How can a binder grip a surface that mixes aromatic rings, exposed backbone and charged side chains? This site on a KTSC domain-containing protein from Bacteriovoracales presents them across strands and loops, so a partner must cover nonpolar patches while satisfying the polar groups it buries. The binder is a nanobody, numbered sequentially along its chain. All structures and binding effects here come from a prediction model, not from laboratory measurement.

Target sequence: MKKLLCLALLLFLTQKIWAQEERHRVIDGQINWGPFVNCEIYNDSHRRMSVIDYQYTIKYTNGFQRVFNYKCQFGCEVPSFDFQRFSGPRNHPNIMHASCRAHVFKERRHRRN

Starting nanobody, the first parent sequence: QVQLQESGGGLVQPGGSLRLSCAASGFTSSDYVMSWVRQAPGEGREWVSSIWWDDGSIFYAKSVKGRFTIARDNVKNTLYLLMDSLKSDDTAVYYCAKVVRFGNRQLESWGQGTQVTVSS

A model of the two together, with the target as the first chain:
Amino acid sequence: MKKLLCLALLLFLTQKIWAQEERHRVIDGQINWGPFVNCEIYNDSHRRMSVIDYQYTIKYTNGFQRVFNYKCQFGCEVPSFDFQRFSGPRNHPNIMHASCRAHVFKERRHRRN
Amino acid sequence: QVQLQESGGGLVQPGGSLRLSCAASGFTSSDYVMSWVRQAPGEGREWVSSIWWDDGSIFYAKSVKGRFTIARDNVKNTLYLLMDSLKSDDTAVYYCAKVVRFGNRQLESWGQGTQVTVSS
């Protein structure tokens, strides 16, 4: 009886772990202009979403293009139906266009038993 | 602890001018940017202008460029915003902010704000 109960608990725990399997996605952000070129990442769901890393593409008035890559170090969760703002490179007067995107985890809702 | 105190707000007619001041205390020189940010009634905060303390680089929002001038006095640790050709949609509470990059975030210290009202 004790071995069957332990096995049942182990199977139950493994099911819960897999039901919370992470999903990796790349989503577009919205540029928020300030002293920095910031990236706003929106969570359109009830599920937990975290930013792993994010990237800016900046085009300058002289036609030059530069890519900036950042890893998220802290405060990486994006609240449900809200946005989180991530700091990027310094703003410059000669930026013609900026865009950003983020690599995110969006967890699945774990299955209720 | 950083303390920021704005002053110089008031009531002014359209086309008028104001000079805002922001006295700073309680911090040492470091890599940071000083900013003016405004908030009109019922609206979110809108970035107005910034100056980088290390190299003096100056930036303006499109809505105020050519009308507003940001300036600093390093000896007095004072930030200024000279506002010319004021319009009714410039009506807002104006905040002085110290902004520091910290990893993927900005750390912000805010003043209490000073009211600017542009009406005839």
């Amino acid at each position: 009886m004790k071995k069957l109960l332990c096995l049942a608990l182990l199977l139950f725990l493994t099911q819960k772990i897999w039901a919370q399997e992470e999903r990796h996605r790349v989503i577009d952000g919205q540029i928020n202009w300030g002293p920095f070129v910031n990236c706003e990442i929106y969570n359109d769901s009830h599920r937990r979403m975290s930013v792993i890393d994010y990237q800016y593409t900046i085009k300058y008035t002289n036609g030059f293009q530069r890519v900036f890559n950042y890893k998220c170090q802290f405060g990486c969760e994006v609240p449900s139906f809200d946005f989180q703002r991530f700091s990027g490179p310094r703003n410059h007067p000669n930026i013609m266009h900026a865009s950003c995107r983020a690599h995110v985890f969006k967890e699945r809702r774990h299955r209720r038993n | 602890q950083v303390q920021l105190q704005e002053s110089g707000g008031g009531l002014v007619q359209p086309g008028g001018s104001l000079r805002l001041s922001c006295a700073a205390s309680g911090f040492t020189s470091s890599d940071y940017v000083m900013s003016w940010v405004r908030q009109a009634p019922g609206e979110g905060r809108e970035w107005v202008s910034s100056i980088w303390w290390d190299d003096g680089s100056i930036f303006y929002a499109k809505s105020v460029k050519g009308r507003f001038t940001i300036a600093r006095d390093n000896v007095k640790n004072t930030l200024y915003l000279l506002m010319d050709s004021l319009k009714s949609d410039d009506t807002a509470v104006y905040y002085c902010a110290k902004v520091v990059r910290f990893g993927n975030r900005q750390l912000e210290s805010w003043g209490q704000g000073t009211q600017v009202t542009v009406s005839s």

## Candidate 1: positions 52 and 105

Problem: Would changing the binder's Trp52 to Phe and Arg105 to Lys make it bind less well than the parent sequence?

Solution: No, it is predicted to bind better, and both substitutions are kept. In CDR2, Phe52 covers target Pro35, Phe36 and Arg90 just as Trp does. In CDR3, Lys105 retains hydrogen bonds to target Gln84 and the Gly75 backbone, adds the Arg85 backbone, and takes over contact with target Phe86 from binder Asn104. Its compact amine may suit this polar cluster, though neither substitution is tested alone.

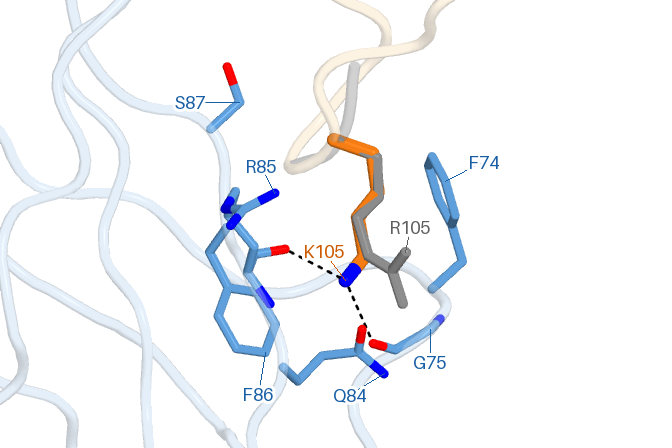
Arg105 to Lys, with the old side chain gray, the new one orange, and target residues including Gly75, Gln84 and Arg85 blue. Here and below, any dashes link polar atoms that lie close in one sampled model; only those that persist from model to model count as bonds in the text.

## Candidate 2: positions 35 and 55

Problem: Does changing Ser35 to Leu and Asp55 to Tyr sacrifice binding strength?

Solution: Yes, predicted strength falls sharply, and the parent sequence stays. In the parent, Ser35 of CDR1 grazes target Pro35, while Asp55 of CDR2 forms a salt bridge with target Arg90. Losing that charge pair is a plausible cause, but the model cannot place this candidate reliably, so its contacts are unknown.

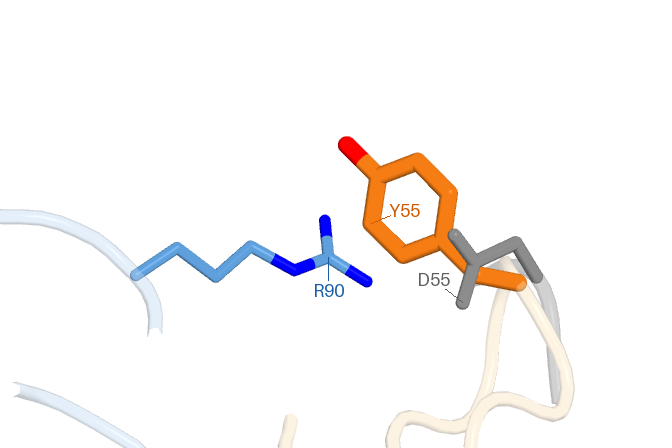
Asp55 to Tyr beside target Arg90, with the candidate overlaid on the parent's pose.

## Candidate 3: positions 105 and 106

Problem: Judge Lys105 to Arg with Gln106 to Trp: does binding drop?

Solution: Yes, modelled binding drops steeply, and neither is kept. Arg105 loses the hydrogen bonds to target Gly75 and Gln84. Trp106 lies against target Asn38, Arg85 and Ser87 but lacks glutamine's hydrogen bond to Asn38. New CDR3 backbone bonds to target Ser87 apparently cannot compensate.

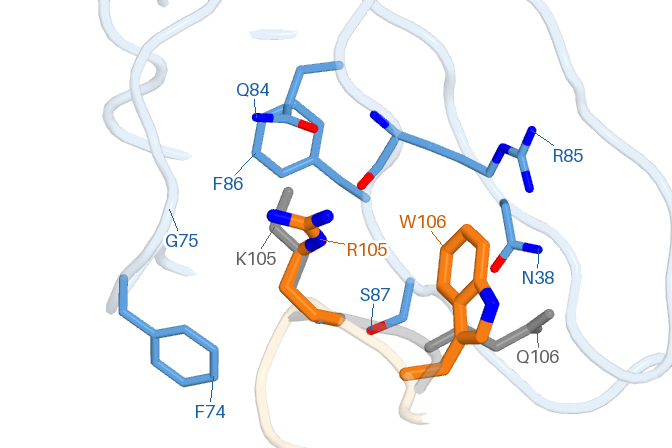
Lys105 to Arg and Gln106 to Trp among target residues including Asn38, Phe74, Arg85 and Ser87.

## Candidate 4: positions 57 and 105

Problem: What's the binding verdict on Ser57 to Thr with Lys105 to Arg?

Solution: Unfavorable: predicted binding is weaker, so the parent sequence stands. In CDR2, Thr57 loses serine's faint contact with target Arg90. Arg105 holds target Phe74 and the Gly75 backbone but lets go of Gln84, Arg85 and Phe86. That looks like the greater loss, although the effects are not separated.

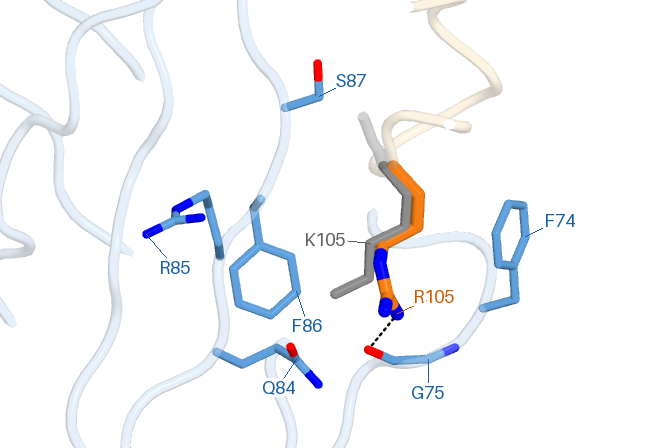
Lys105 to Arg with target Phe74, Gly75 and Gln84 through Ser87.

## Candidate 5: positions 54 and 102

Problem: Would a candidate with Asp54 to Glu and Phe102 to Tyr bind less well than the parent sequence?

Solution: No, it is expected to bind about as well, and the parent is retained. Glu54 in CDR2 gives up the salt bridge to target Arg90, while either ring at CDR3 position 102 rests on target Phe74. This particular bridge seems dispensable, unless the tyrosine offsets its loss.

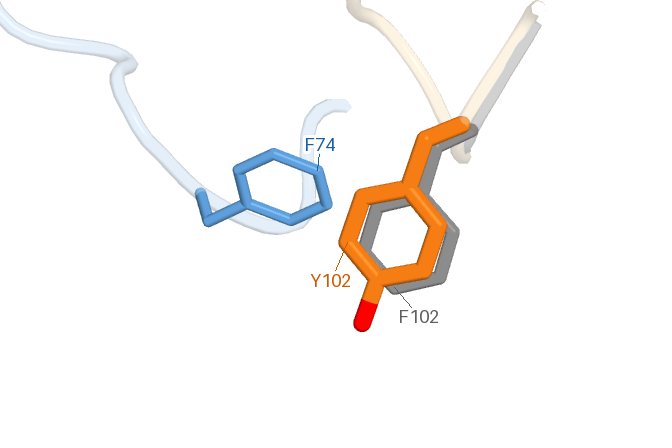
Phe102 to Tyr beside target Phe74.

## Candidate 6: position 104

Problem: Does Asn104 to Leu sacrifice binding strength?

Solution: Yes, much of the computed strength goes, so Asn104 stays. Its amide hydrogen-bonds to the backbone of target Gln73 and Phe74, which leucine's similarly sized hydrocarbon cannot do. Leu104 keeps the backbone bond to target Ser87 and touches Tyr54 and Tyr70, but nonpolar contact appears a poor replacement here.

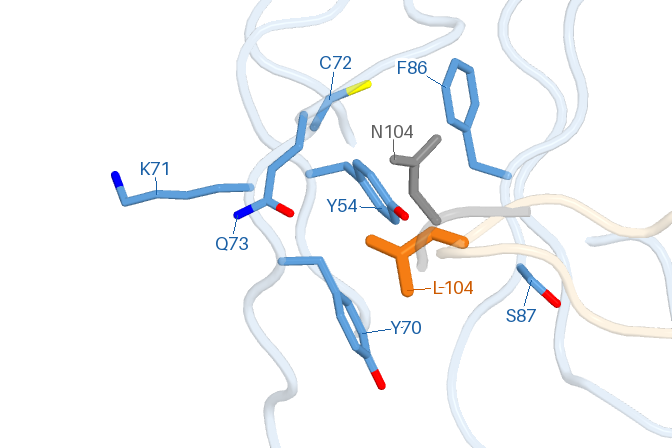
Asn104 to Leu among target residues including Tyr54, Tyr70, Gln73 and Ser87.

## Candidate 7: position 55

Problem: Judge Asp55 to Gly: does binding to the target drop?

Solution: Yes, it drops heavily in the prediction, and the substitution is discarded. Glycine has no side chain to pair with target Arg90. Binder Trp47 also loses target Trp33 and Pro35, and binder Phe52 loses Pro35, suggesting that the salt bridge helps seat the neighboring rings.

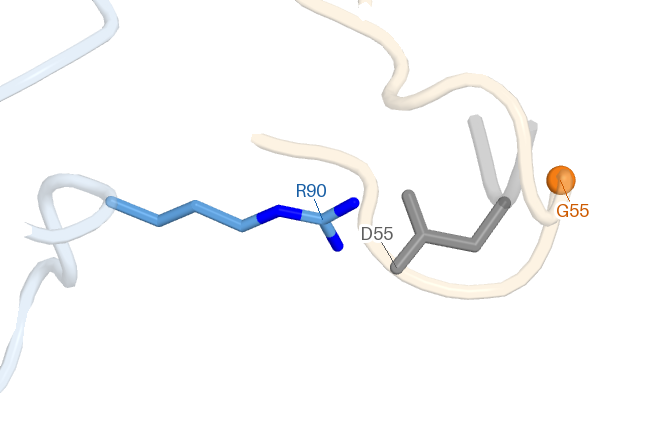
Asp55 to Gly beside target Arg90.

## Candidate 8: position 103

Problem: What's the binding verdict on Gly103 to Ala?

Solution: Indifferent: no real change is predicted, and glycine remains. This CDR3 residue only brushes target Gln73, Phe74 and Ser87. Alanine's methyl group makes firmer contact with Gln73 and Phe74, so there seems to be room, but little reward for filling it.

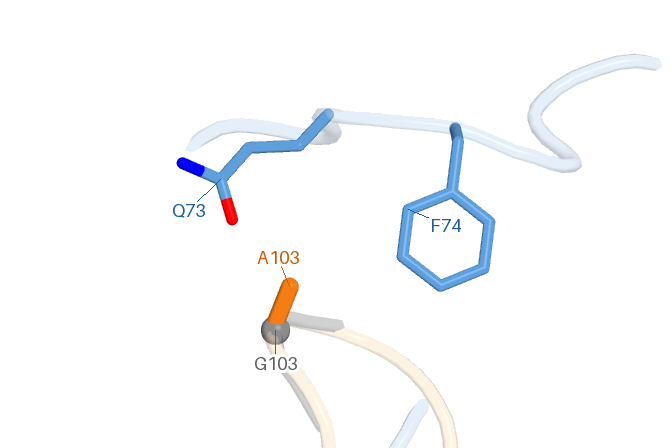
Gly103 to Ala beside target Gln73 and Phe74.

## Candidate 9: position 101

Problem: Would the Arg101 to Glu candidate bind less well than the parent sequence?

Solution: No, modelled binding is about equal, and the parent is unchanged. In CDR3, Arg101 lies on target Phe36 and hydrogen-bonds to Tyr70, Ser87 and the Gly88 backbone. Glu101 keeps the Phe36 contact and the Ser87 bond, while binder Gln106 gains its own bond to Ser87. Positive charge therefore seems unnecessary here.

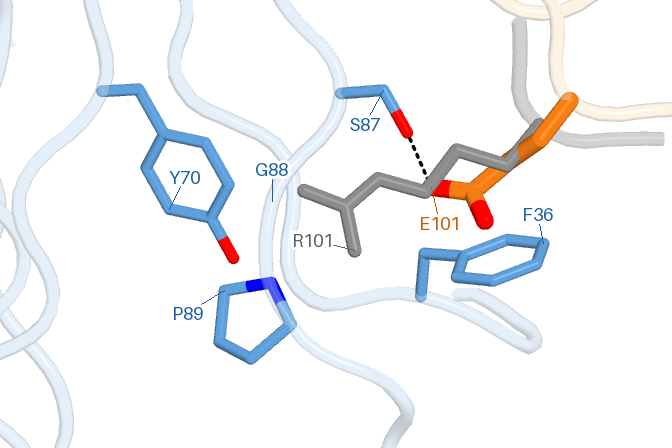
Arg101 to Glu with target Phe36, Tyr70 and Ser87 through Pro89.

## Candidate 10: position 55

Problem: Does Asp55 to Tyr, on its own, sacrifice binding strength?

Solution: Yes, the predicted loss is large, and Asp55 stays. Tyrosine merely skims target Arg90, and binder Trp47 loses target Trp33. Since both tiny glycine and bulky tyrosine fare badly, the missing negative charge is the likeliest cause. This substitution could also account for candidate 2 without any harm from Leu35.

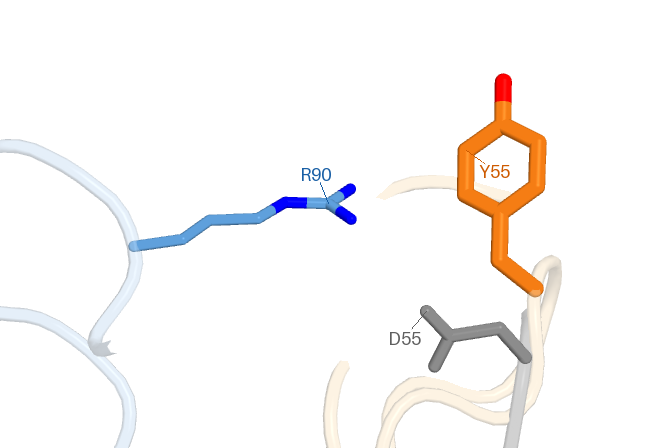
Asp55 to Tyr beside target Arg90.

## Candidate 11: position 106

Problem: Judge Gln106 to Asn: does binding drop?

Solution: No, computed binding climbs, and Asn106 joins the parent sequence. The shorter side chain gives up contact with target Phe36, keeps the hydrogen bond to Asn38 and adds a bond to Ser87. Removing a methylene probably positions the amide better between these polar partners.

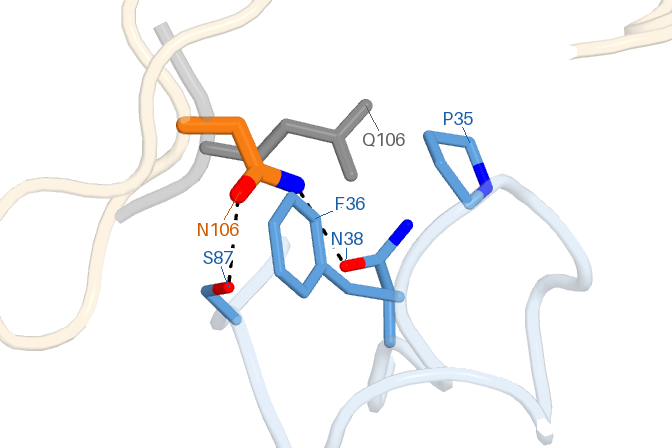
Gln106 to Asn with target Pro35, Phe36, Asn38 and Ser87.

## Candidate 12: positions 53 and 101

Problem: What's the binding verdict on Trp53 to His with Arg101 to Lys?

Solution: Favorable: stronger binding is predicted, and both are carried forward. Neither residue at CDR2 position 53 touches the target consistently. Lys101 keeps contact with target Phe36 and Ser87 and the bond to the Gly88 backbone, but loses the bonds to Tyr70 and Ser87. The contacts do not explain the gain or show which substitution provides it.

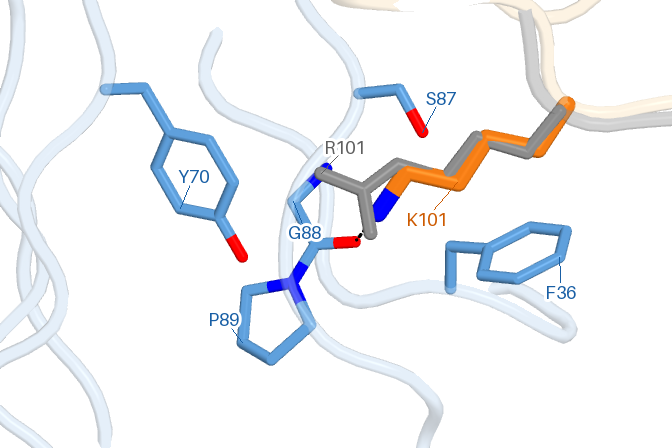
Arg101 to Lys with target Phe36, Tyr70 and Ser87 through Pro89.

## Candidate 13: positions 105 and 106

Problem: Would a candidate with Lys105 to Leu and Asn106 to Gln bind less well than the parent sequence?

Solution: Yes, less well in the model, so neither is adopted. Leu105 touches only target Phe74, forfeiting all of lysine's hydrogen bonds. Gln106 still bonds to target Asn38 and regains Phe36, but no longer bonds to Ser87. Both losses of polar contact may contribute.

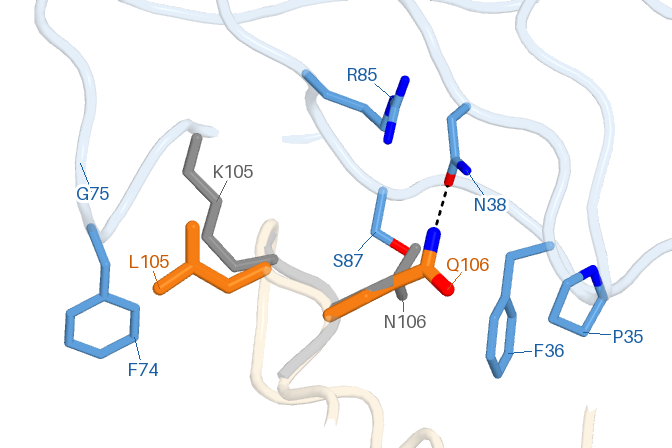
Lys105 to Leu and Asn106 to Gln among target residues including Phe36, Asn38, Phe74 and Ser87.

## Candidate 14: position 101

Problem: Does Lys101 to Val sacrifice binding strength?

Solution: Yes, expected strength falls a long way, and lysine is retained. Valine still meets target Phe36 but loses Ser87 and the bond to the Gly88 backbone. Arg, Glu and Lys all offer a polar tip on a flexible stem, so valine probably lacks the reach and hydrogen bonding this spot favors.

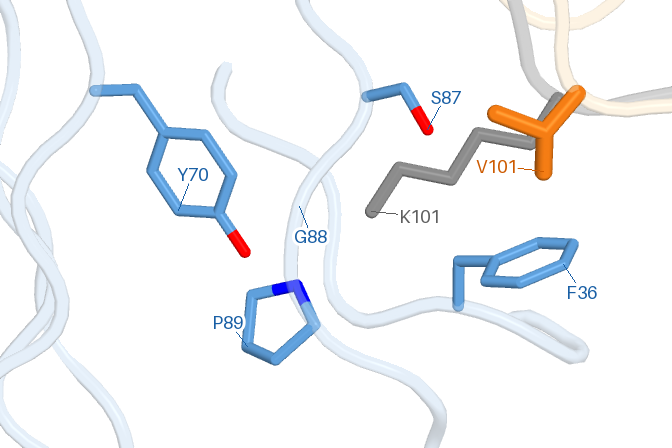
Lys101 to Val with target Phe36, Tyr70 and Ser87 through Pro89.

## Candidate 15: position 103

Problem: Judge Gly103 to Leu: does binding drop?

Solution: No, predicted binding holds steady, and the parent sequence stands. Like alanine, leucine turns a glancing approach to target Gln73 and Phe74 into closer packing. Even this larger group brings no evident benefit, suggesting a permissive position.

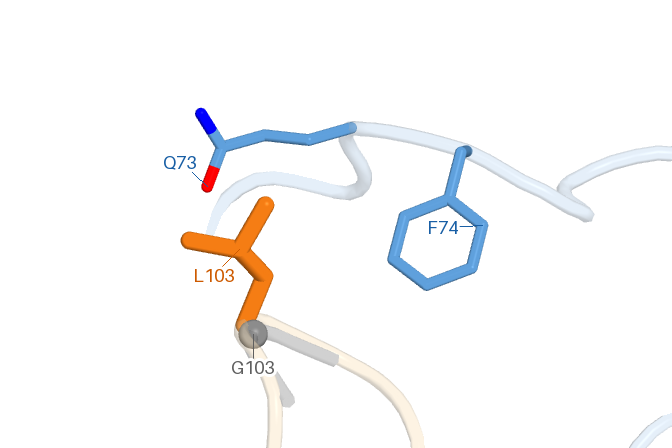
Gly103 to Leu beside target Gln73 and Phe74.

## Candidate 16: positions 101 and 105

Problem: What's the binding verdict on Lys101 to Met with Lys105 to Arg?

Solution: Unfavorable: computed binding is far weaker, and both lysines stay. Met101 reaches target Phe36 and Ser87 but makes no bond to Gly88. Arg105 keeps the bonds to target Gly75 and Gln84 while losing Arg85 and Phe86. Length alone may not suffice at 101, though Arg105 could share the blame.

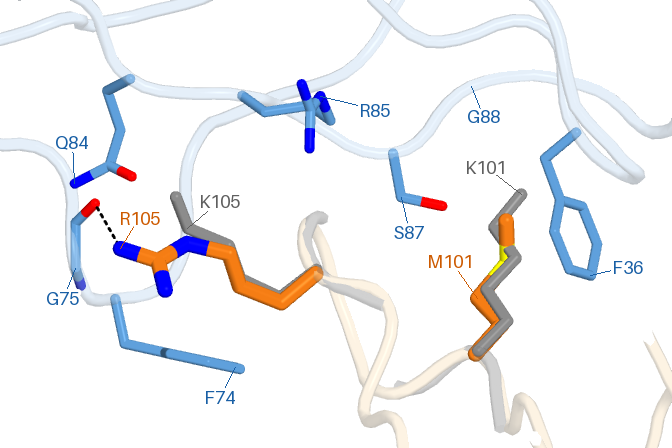
Lys101 to Met and Lys105 to Arg among target residues including Phe36, Gln84, Arg85 and Gly88.

## Candidate 17: positions 52 and 54

Problem: Would a candidate with Phe52 to Ile and Asp54 to Trp bind less well than the parent sequence?

Solution: Yes, it is predicted to bind far less well and is set aside. Ile52 loses target Pro35, Phe36 and Arg90, which Trp54 now covers in place of its former salt bridge. Binder Asp31 pairs with Arg90 instead, and binder Trp47 leaves target Trp33 and Gly34. The interface seems to shift into a poorer arrangement.

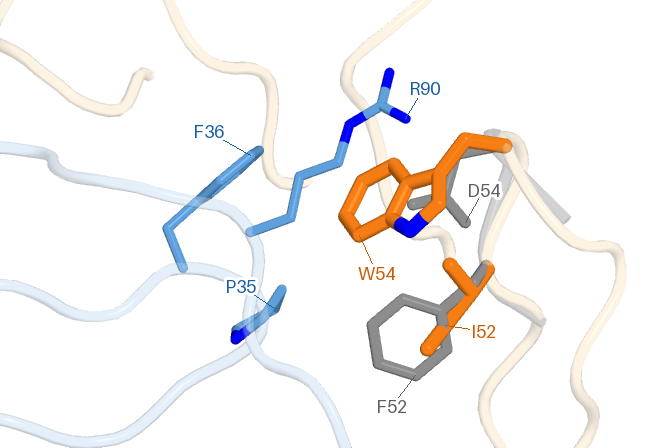
Phe52 to Ile and Asp54 to Trp with target Pro35, Phe36 and Arg90, the old binder overlaid on the new pose.

## The resulting design

Candidate 12 is the best overall, with far better predicted binding than the start and a confidently modelled interface. It carries Trp52 to Phe, Trp53 to His, Arg101 to Lys, Arg105 to Lys and Gln106 to Asn.

Final sequence: QVQLQESGGGLVQPGGSLRLSCAASGFTSSDYVMSWVRQAPGEGREWVSSIFHDDGSIFYAKSVKGRFTIARDNVKNTLYLLMDSLKSDDTAVYYCAKVVKFGNKNLESWGQGTQVTVSS

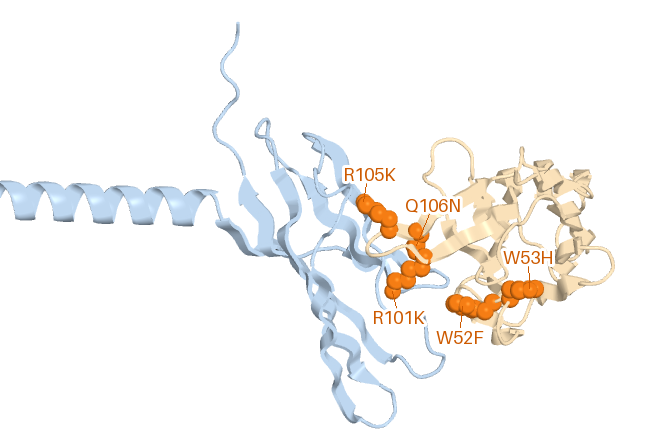
The whole final complex, with the target pale blue, the binder pale orange and side chains that differ from the start as orange spheres.

## What does this target want from a binder?

In CDR3, the predictions favor well-placed polar groups: Asn104 against the backbone of target Gln73 and Phe74, Lys105 among target Gly75, Gln84 and Arg85, and Asn106 between target Asn38 and Ser87. Position 101 suits a long side chain that can hydrogen-bond to target Ser87 or Gly88, with lysine in the best design.

In CDR2, they favor the negative charge of Asp55 facing target Arg90, and an aromatic ring at 52 over target Pro35 and Phe36. Binder Trp47, on target Trp33 through Pro35, and binder Phe59, on target Asn91 through Pro93, extend the packing, though neither is varied. Position 102 appears to accept Phe or Tyr against target Phe74, and 103 tolerates Ala or Leu without gain.

The predictions argue most clearly against removing the charge at 55 or placing Val at 101 or Leu at 104. Arg or Leu at 105, Met at 101, Trp at 106, and Ile52 with Trp54 also look unfavorable, though that evidence comes from paired substitutions. At this site, nonpolar bulk is generally a poor trade for a well-placed hydrogen bond or salt bridge.